# Shaping a nanobody against riboflavin kinase

Our target is riboflavin kinase from Candidatus Gottesmanbacteria.

Target sequence: MENKIYSSKVIHGRKIGKKMGFPTINLADPGILAGHKDGVYAATVSIENENHLGLLYKGPRLILGETETILEIYLLDFEREIYGQTVSFRLLNFIRGVMDFSDTEAYKKQLKKDVQGAGKLLK

Starting nanobody, numbered sequentially along the chain: QVQLVESGGGLVQAGGSLRLSCAASGFIFSITAIAWFRRAPGKEREFVAAIGLVSGNTFYTDSVKGRFTISRDHAKNTVSLQMNSLRPEDTAVYYCATPSRWRLEVYWGQGTRVTVSA

Backbone model:
């Protein structure tokens, strides 16, 4: 478990996770994690003075053919829109590296494996 | 303050099953999720599974998918980890954890030992 606390601003994203039943928040400035390997992390996240458990992704958004590093957090019990707010988080554990997805269905299947019970249909 | 108490650990042969429980007490209205972590002898702690306490959404690390099931019981403020098809590699002390209300800290239970013999 890492002791460092990070902060970043919630920005608008592509909402791919939300459309697949996996709501995510997107964060500005992925460079705050530049020293960390790309992949998925377990994290605690403070939003509006409440702590949540999340799955943080740092890496390229390969499903859209983009190589720019993004920072997203999937929250198990949070679906409010909070664009423009600053959130704080702490990394608990590296879970897995980046996976290359060639289409939306492969991405959806991996998200379902990562999050059971969140099977909202893709629009 | 939230307190977490694990139970259900023990010795089991490979291929067997165990059911762990995590009982939460104290100021439980502030908790939003429960996770299980484990620490094998001589290794770093690793994430196992998590469940959202309102949504019921779950997440599992790759090595336990299909074998472990995390579930909740709202009436008893407990979260269970059903562990099937156990392997010697699952041998560890299992901890439940929840985000604390304050400073991004984590409340940890004391752990329950699981030993899977070949």
């Amino acid at each position: 478990m890492e002791n460092k606390i990070y902060s970043s601003k919630v920005i608008h994203g592509r909402k791919i996770g939300k459309k697949m039943g996996f709501p995510t928040i997107n964060l500005a400035d992925p460079g705050i994690l530049a020293g960390h390997k790309d992949g998925v992390y377990a994290a605690t996240v403070s939003i509006e003075n409440e702590n949540h458990l999340g799955l943080l992704y740092k890496g390229p958004r390969l499903i859209l053919g983009e190589t720019e590093t993004i920072l997203e957090i999937y929250l198990l019990d949070f679906e409010r829109e909070i664009y423009g707010q600053t959130v704080s988080f702490r990394l608990l554990n590296f879970i897995r590296g980046v996976m290359d997805f060639s289409d939306t269905e492969a991405y959806k299947k991996q998200l379902k494996k990562d999050v059971q019970g969140a099977g909202k249909l893709l629009k | 303050q939230v307190q977490l108490v694990e139970s259900g650990g023990g010795l089991v042969q490979a291929g067997g099953s165990l059911r762990l429980s995590c009982a939460a007490s104290g100021f439980i209205f502030s908790i939003t999720a429960i996770a299980w972590f484990r620490r094998a002898p001589g290794k770093e702690r690793e994430f196992v599974a998590a469940i959202g306490l309102v949504s019921g959404n779950t997440f599992y690390t790759d090595s336990v998918k299909g074998r472990f099931t995390i579930s909740r019981d709202h009436a008893k403020n407990t979260v269970s980890l059903q562990m099937n098809s156990l392997r010697p590699e699952d041998t560890a002390v299992y901890y439940c954890a929840t985000p604390s209300r304050w400073r991004l800290e984590v409340y940890w239970g004391q752990g329950t030992r699981v030993t899977v013999s070949a």

Every structure and binding effect here comes from computation, and none from measurement.

## Round 1

We begin with two replacements in the binder's recognition loops: threonine 32 to tyrosine in CDR1 and asparagine 57 to phenylalanine in CDR2. The starting design has no reliable placement on the target, so we cannot say what either residue touches. The variant ranks below the start, and its placement is also uncertain.

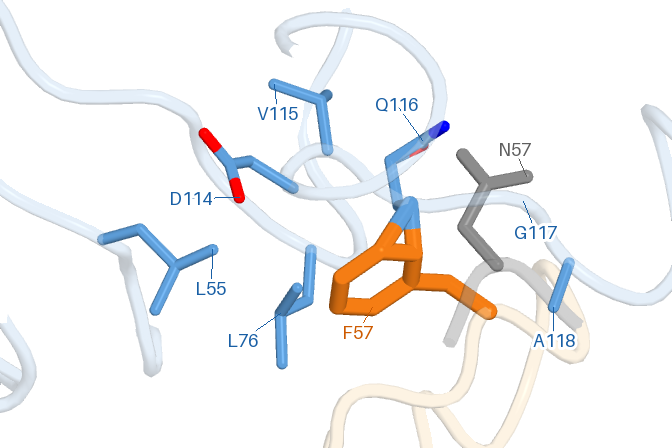
Asparagine 57 to phenylalanine, with the old side chain gray, the new one orange, and target residues including Leu76 and Asp114 blue. Here and below, any dashes link polar atoms that lie close in one sampled model; only those that persist from model to model count as bonds in the text.

## Round 2

Back at the start, we change threonine 32 to asparagine, again with no contacts to go on. This ranks worse. The side chain stays polar, but without a trustworthy structure we cannot explain the drop.

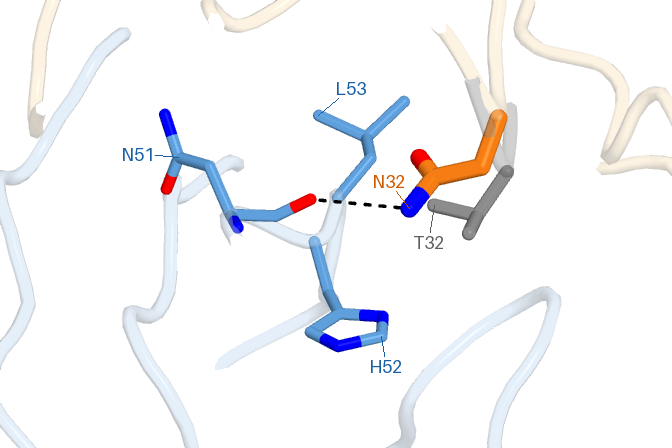
Threonine 32 to asparagine, with target Asn51, His52 and Leu53.

## Round 3

In CDR3, whose partners are equally unknown, we take arginine 101 to asparagine and leucine 104 to glutamine. The pair scores below the start. It gives up a positive charge and a hydrophobic side chain, and the binding mode remains unresolved.

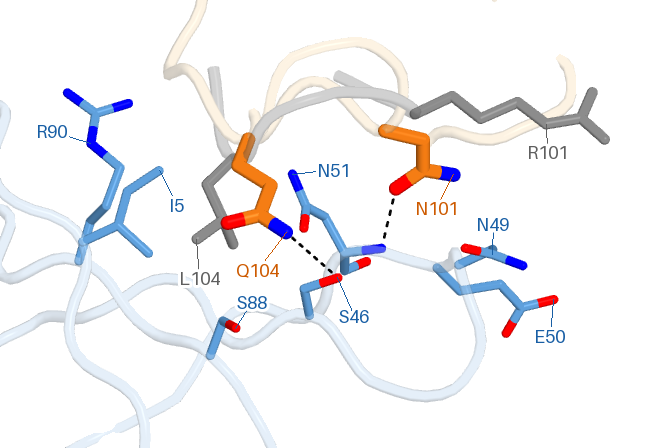
Arginine 101 to asparagine and leucine 104 to glutamine, with target Ile5, Asn51 and Arg90.

## Round 4

What about threonine 32 to tyrosine alone? It ranks lower and yields no dependable contacts. So the tyrosine is unfavorable here even without Phe57.

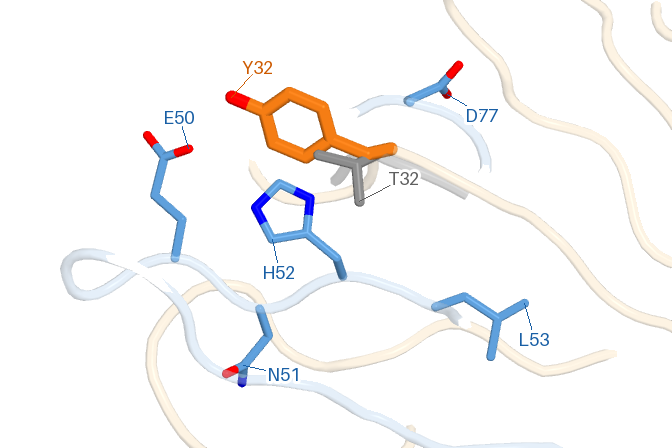
Threonine 32 to tyrosine, with target Asn51, His52 and Asp77.

## Round 5

Next comes valine 54 to glycine in CDR2, where the valine has no assignable partner. The variant ranks far better and becomes the running best.

We now have a credible complex, in which the backbone of Gly54 hydrogen bonds to target Asp77. Valine is branched and restricts the backbone, so glycine plausibly gives the loop the room or flexibility to reach that carboxylate.

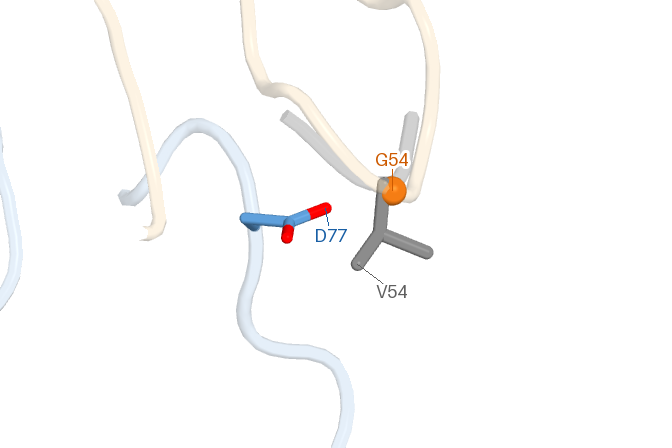
Valine 54 to glycine, with target Asp77.

## Round 6

Keeping Gly54, we change threonine 32 to asparagine and alanine 33 to serine in CDR1. Thr32 hydrogen bonds to the backbone of target Asn51, and Ala33 rests against target Leu53. Predicted affinity is higher, and both replacements carry forward.

Asn32 keeps that bond and adds one to target His52, while Ser33 only grazes target Leu53. The amide's longer reach may help. But remember that Asn32 ranked worse in round 2: either it depends on its new surroundings, or the serine supplies the gain.

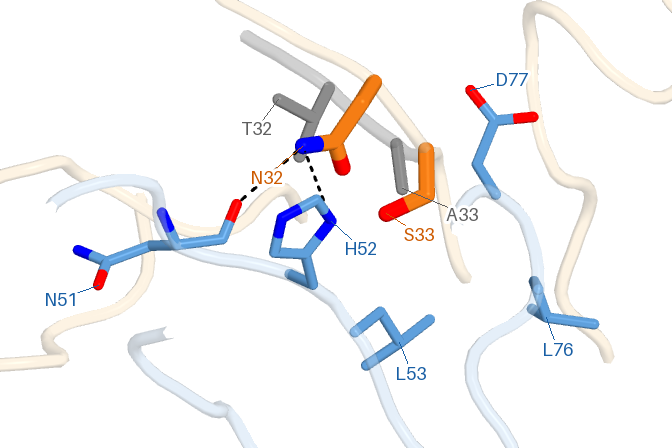
Threonine 32 to asparagine and alanine 33 to serine, with target Asn51, His52 and Leu53.

## Round 7

In the binder's CDR2, we take leucine 53 to histidine. The leucine just brushes target Asp77. The result scores far below the running best.

His53 makes a backbone hydrogen bond to Asp77, and framework Phe37 gains packing against target Ala42. However, Ser55 loses its backbone bond to Asp77, and Asn32 and Arg101 lose their bonds to target Asn51. Those losses across all three loops probably outweigh the gains.

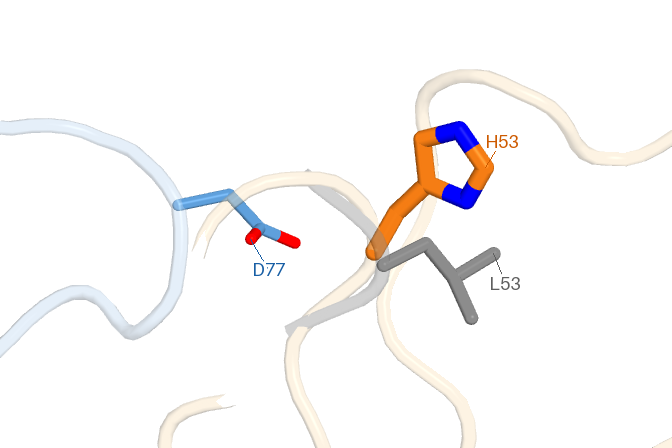
Leucine 53 to histidine, with target Asp77.

## Round 8

Now we pair threonine 58 to histidine in CDR2 with arginine 103 to phenylalanine in CDR3. Thr58 hydrogen bonds to the target backbone at Val115 and Gln116, and Arg103 lightly touches target Ile5 and Arg90. Together they are predicted to stabilize the complex, and we keep both.

His58 gives up those bonds, only skimming target Leu76, Asp114 and Val115. Phe103 packs against target Ile5, Ser46 and Ser88. Nearby, Trp102 and Leu104 gain backbone bonds to target Asn51, and Leu104 gains another to target Arg90. Meanwhile Pro99 loses its packing with target Thr44, and Arg101 its bond to Asn51.

Swapping a positive charge near Arg90 for an aromatic ring may seat CDR3 better, though we cannot separate the two replacements.

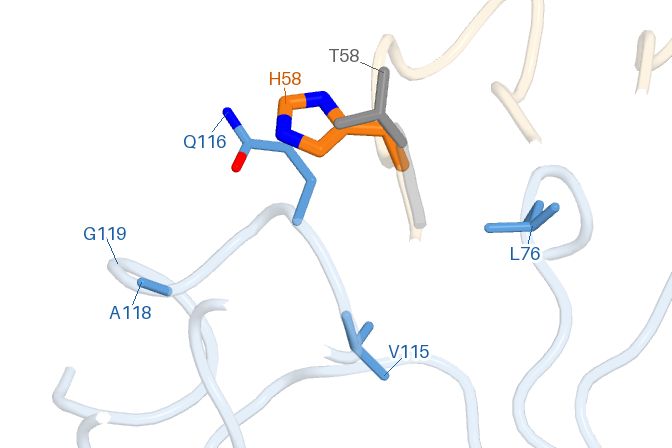
Threonine 58 to histidine, with target Leu76, Val115 and Gln116.

## Round 9

We turn to tryptophan 102 to lysine, at a CDR3 position whose backbone bonds to target Asn51. The ranking is essentially unchanged, and Trp102 stays. Lysine makes the same backbone bond, which may be why so different a side chain is tolerated.

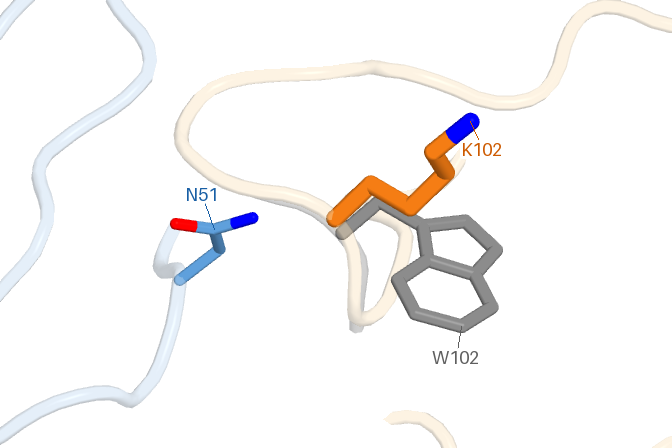
Tryptophan 102 to lysine, with target Asn51.

## Round 10

Consider glycine 52 to glutamate in CDR2, where the glycine lightly contacts target Leu76 and Asp77. Predicted affinity is far lower, and the binder can no longer be placed reliably. The likely trouble is bulk in a tight space, perhaps compounded by a negative charge near Asp77.

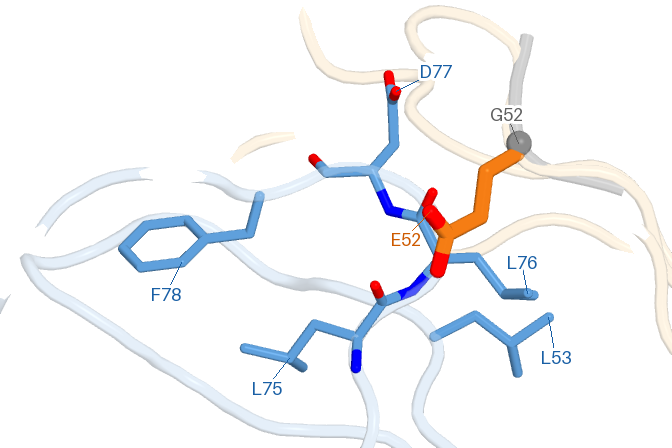
Glycine 52 to glutamate, laid onto the earlier design's pose, with target Leu76 and Asp77.

## Round 11

Here we return histidine 58 to threonine and change proline 99 to leucine. His58 skims target Leu76, Asp114 and Val115, while Pro99 in CDR3 sits against target Asn51, His52 and Leu53. This ranks far worse than the running best, with no dependable binding mode. Since earlier complexes accommodate Thr58, suspicion falls on losing the compact, rigid proline, although that replacement is not tested alone.

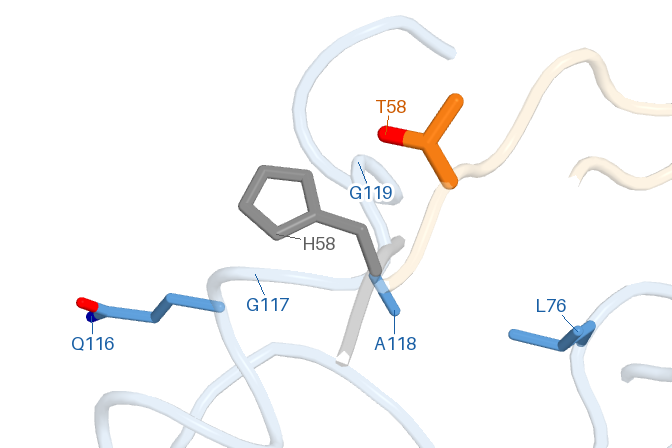
Histidine 58 to threonine, with target Leu76 and Gln116.

## Round 12

In CDR2, we change glycine 52 to histidine and asparagine 57 to arginine. Both old residues graze target Leu76, and the glycine also grazes target Asp77. The variant scores far below the running best, and its contacts are unresolved. Crowding at binder position 52 would fit round 10, but the arginine may contribute.

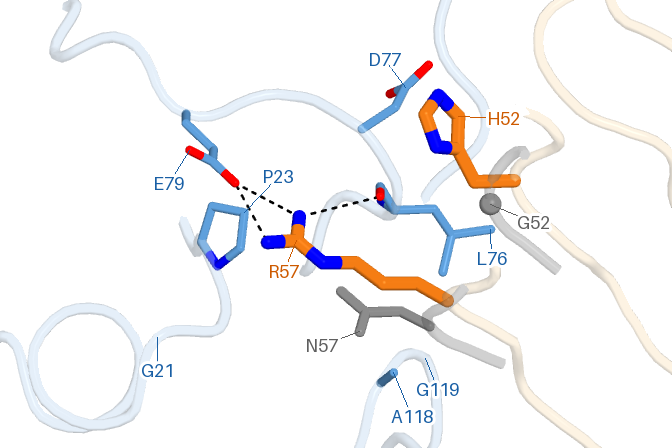
Glycine 52 to histidine and asparagine 57 to arginine, with target Leu76, Asp77 and Glu79.

## Round 13

We combine alanine 35 to tyrosine in CDR1 with leucine 53 to lysine in CDR2. Ala35 makes slight contact with target Leu53, and the binder's own Leu53 with target Asp77. The pair is predicted to destabilize the complex greatly, leaving no credible placement. Tyrosine may be too large, or, as round 7 suggests, the leucine may help shape CDR2.

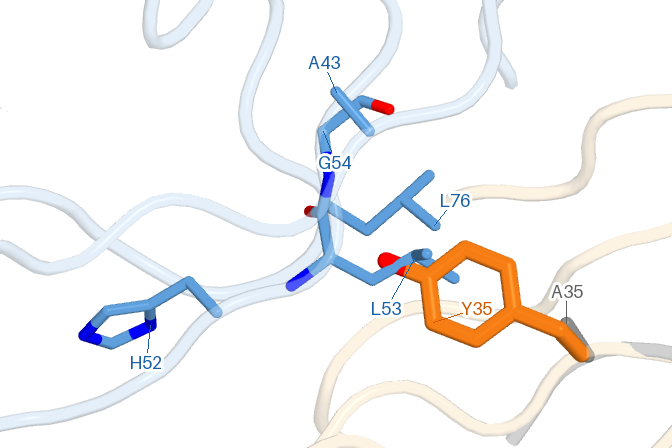
Alanine 35 to tyrosine, laid onto the earlier design's pose, with target His52, Leu53 and Leu76.

## Round 14

Now take glycine 52 to alanine and phenylalanine 103 to aspartate. Gly52 borders target Leu76 and Asp77, and Phe103 lies against target Ile5, Ser46 and Ser88. This ranks far lower, without a structure we can trust. Even a methyl group may crowd position 52, and aspartate cannot supply the ring's packing. Either could account for the loss.

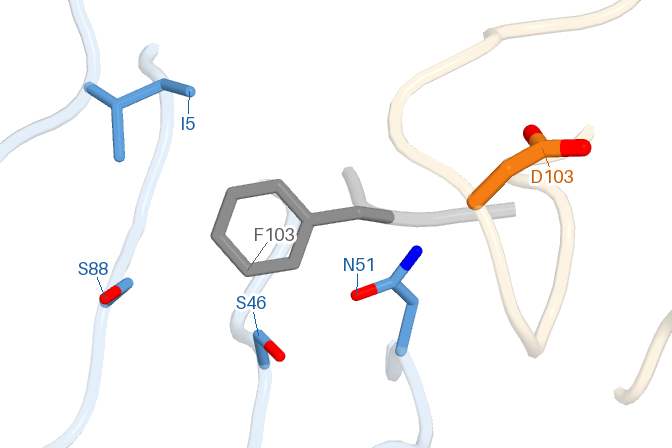
Phenylalanine 103 to aspartate, with target Ile5, Ser46 and Ser88.

## Round 15

In CDR3, we change glutamate 105 to glutamine. The glutamate brushes target Asn51 and Arg90. The variant scores about level with the running best, so Glu105 stays.

Gln105 keeps those light contacts and adds one with target Thr44. Leu104 stops packing against Arg90, while framework Lys65 is no longer close to the like charge of target Arg96. These effects may offset each other.

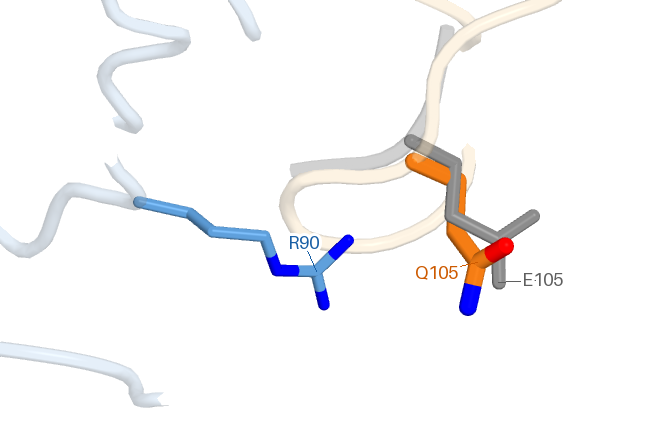
Glutamate 105 to glutamine, with target Arg90.

## What this target wants

The overall best is the design from round 8, carrying Asn32, Ser33, Gly54, His58 and Phe103. It ranks far above the start and has a confidently predicted interface.

Final sequence: QVQLVESGGGLVQAGGSLRLSCAASGFIFSINSIAWFRRAPGKEREFVAAIGLGSGNHFYTDSVKGRFTISRDHAKNTVSLQMNSLRPEDTAVYYCATPSRWFLEVYWGQGTRVTVSA

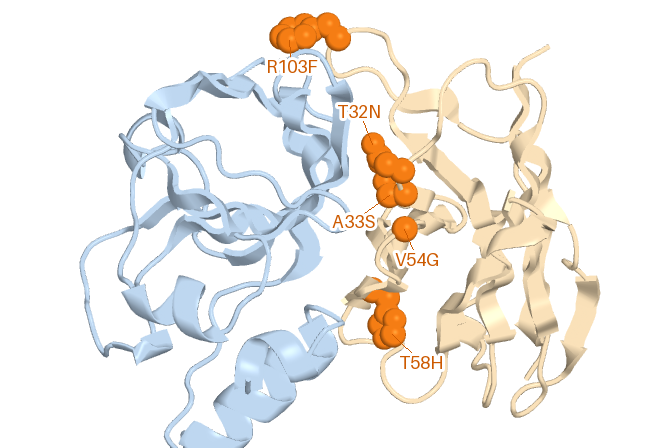
The final complex, with the target pale blue, the binder pale orange, and side chains that differ from the start as orange spheres.

The predictions favor glycine at binder positions 52 and 54, with leucine between them and a small polar serine at 55. This lets CDR2 hydrogen bond to target Leu76 and Asp77.

In CDR3, they favor backbone bonds to target Asn51 surrounded by nonpolar packing: proline at 99, an aromatic ring at 103, leucine at 104 against the target strands around Thr44 and Arg90, and valine at 106 against target Leu92. Positions 102 and 105 tolerate the replacements we tried.

In CDR1, the small polar pair Asn32 and Ser33 meets target Asn51 and Leu53. Binder Phe37, Phe47 and Phe59 add packing around target Asn93 and Ile95, while framework Arg45 hydrogen bonds to Asn93 and Lys65 forms a salt bridge with target Asp114.

The predictions argue against larger residues at binder positions 52 and 54, and against histidine at 53. More tentatively, because the evidence comes from paired replacements, they disfavor lysine at 53, bulk at 35 or 57, and giving up Pro99, Phe103 or Leu104.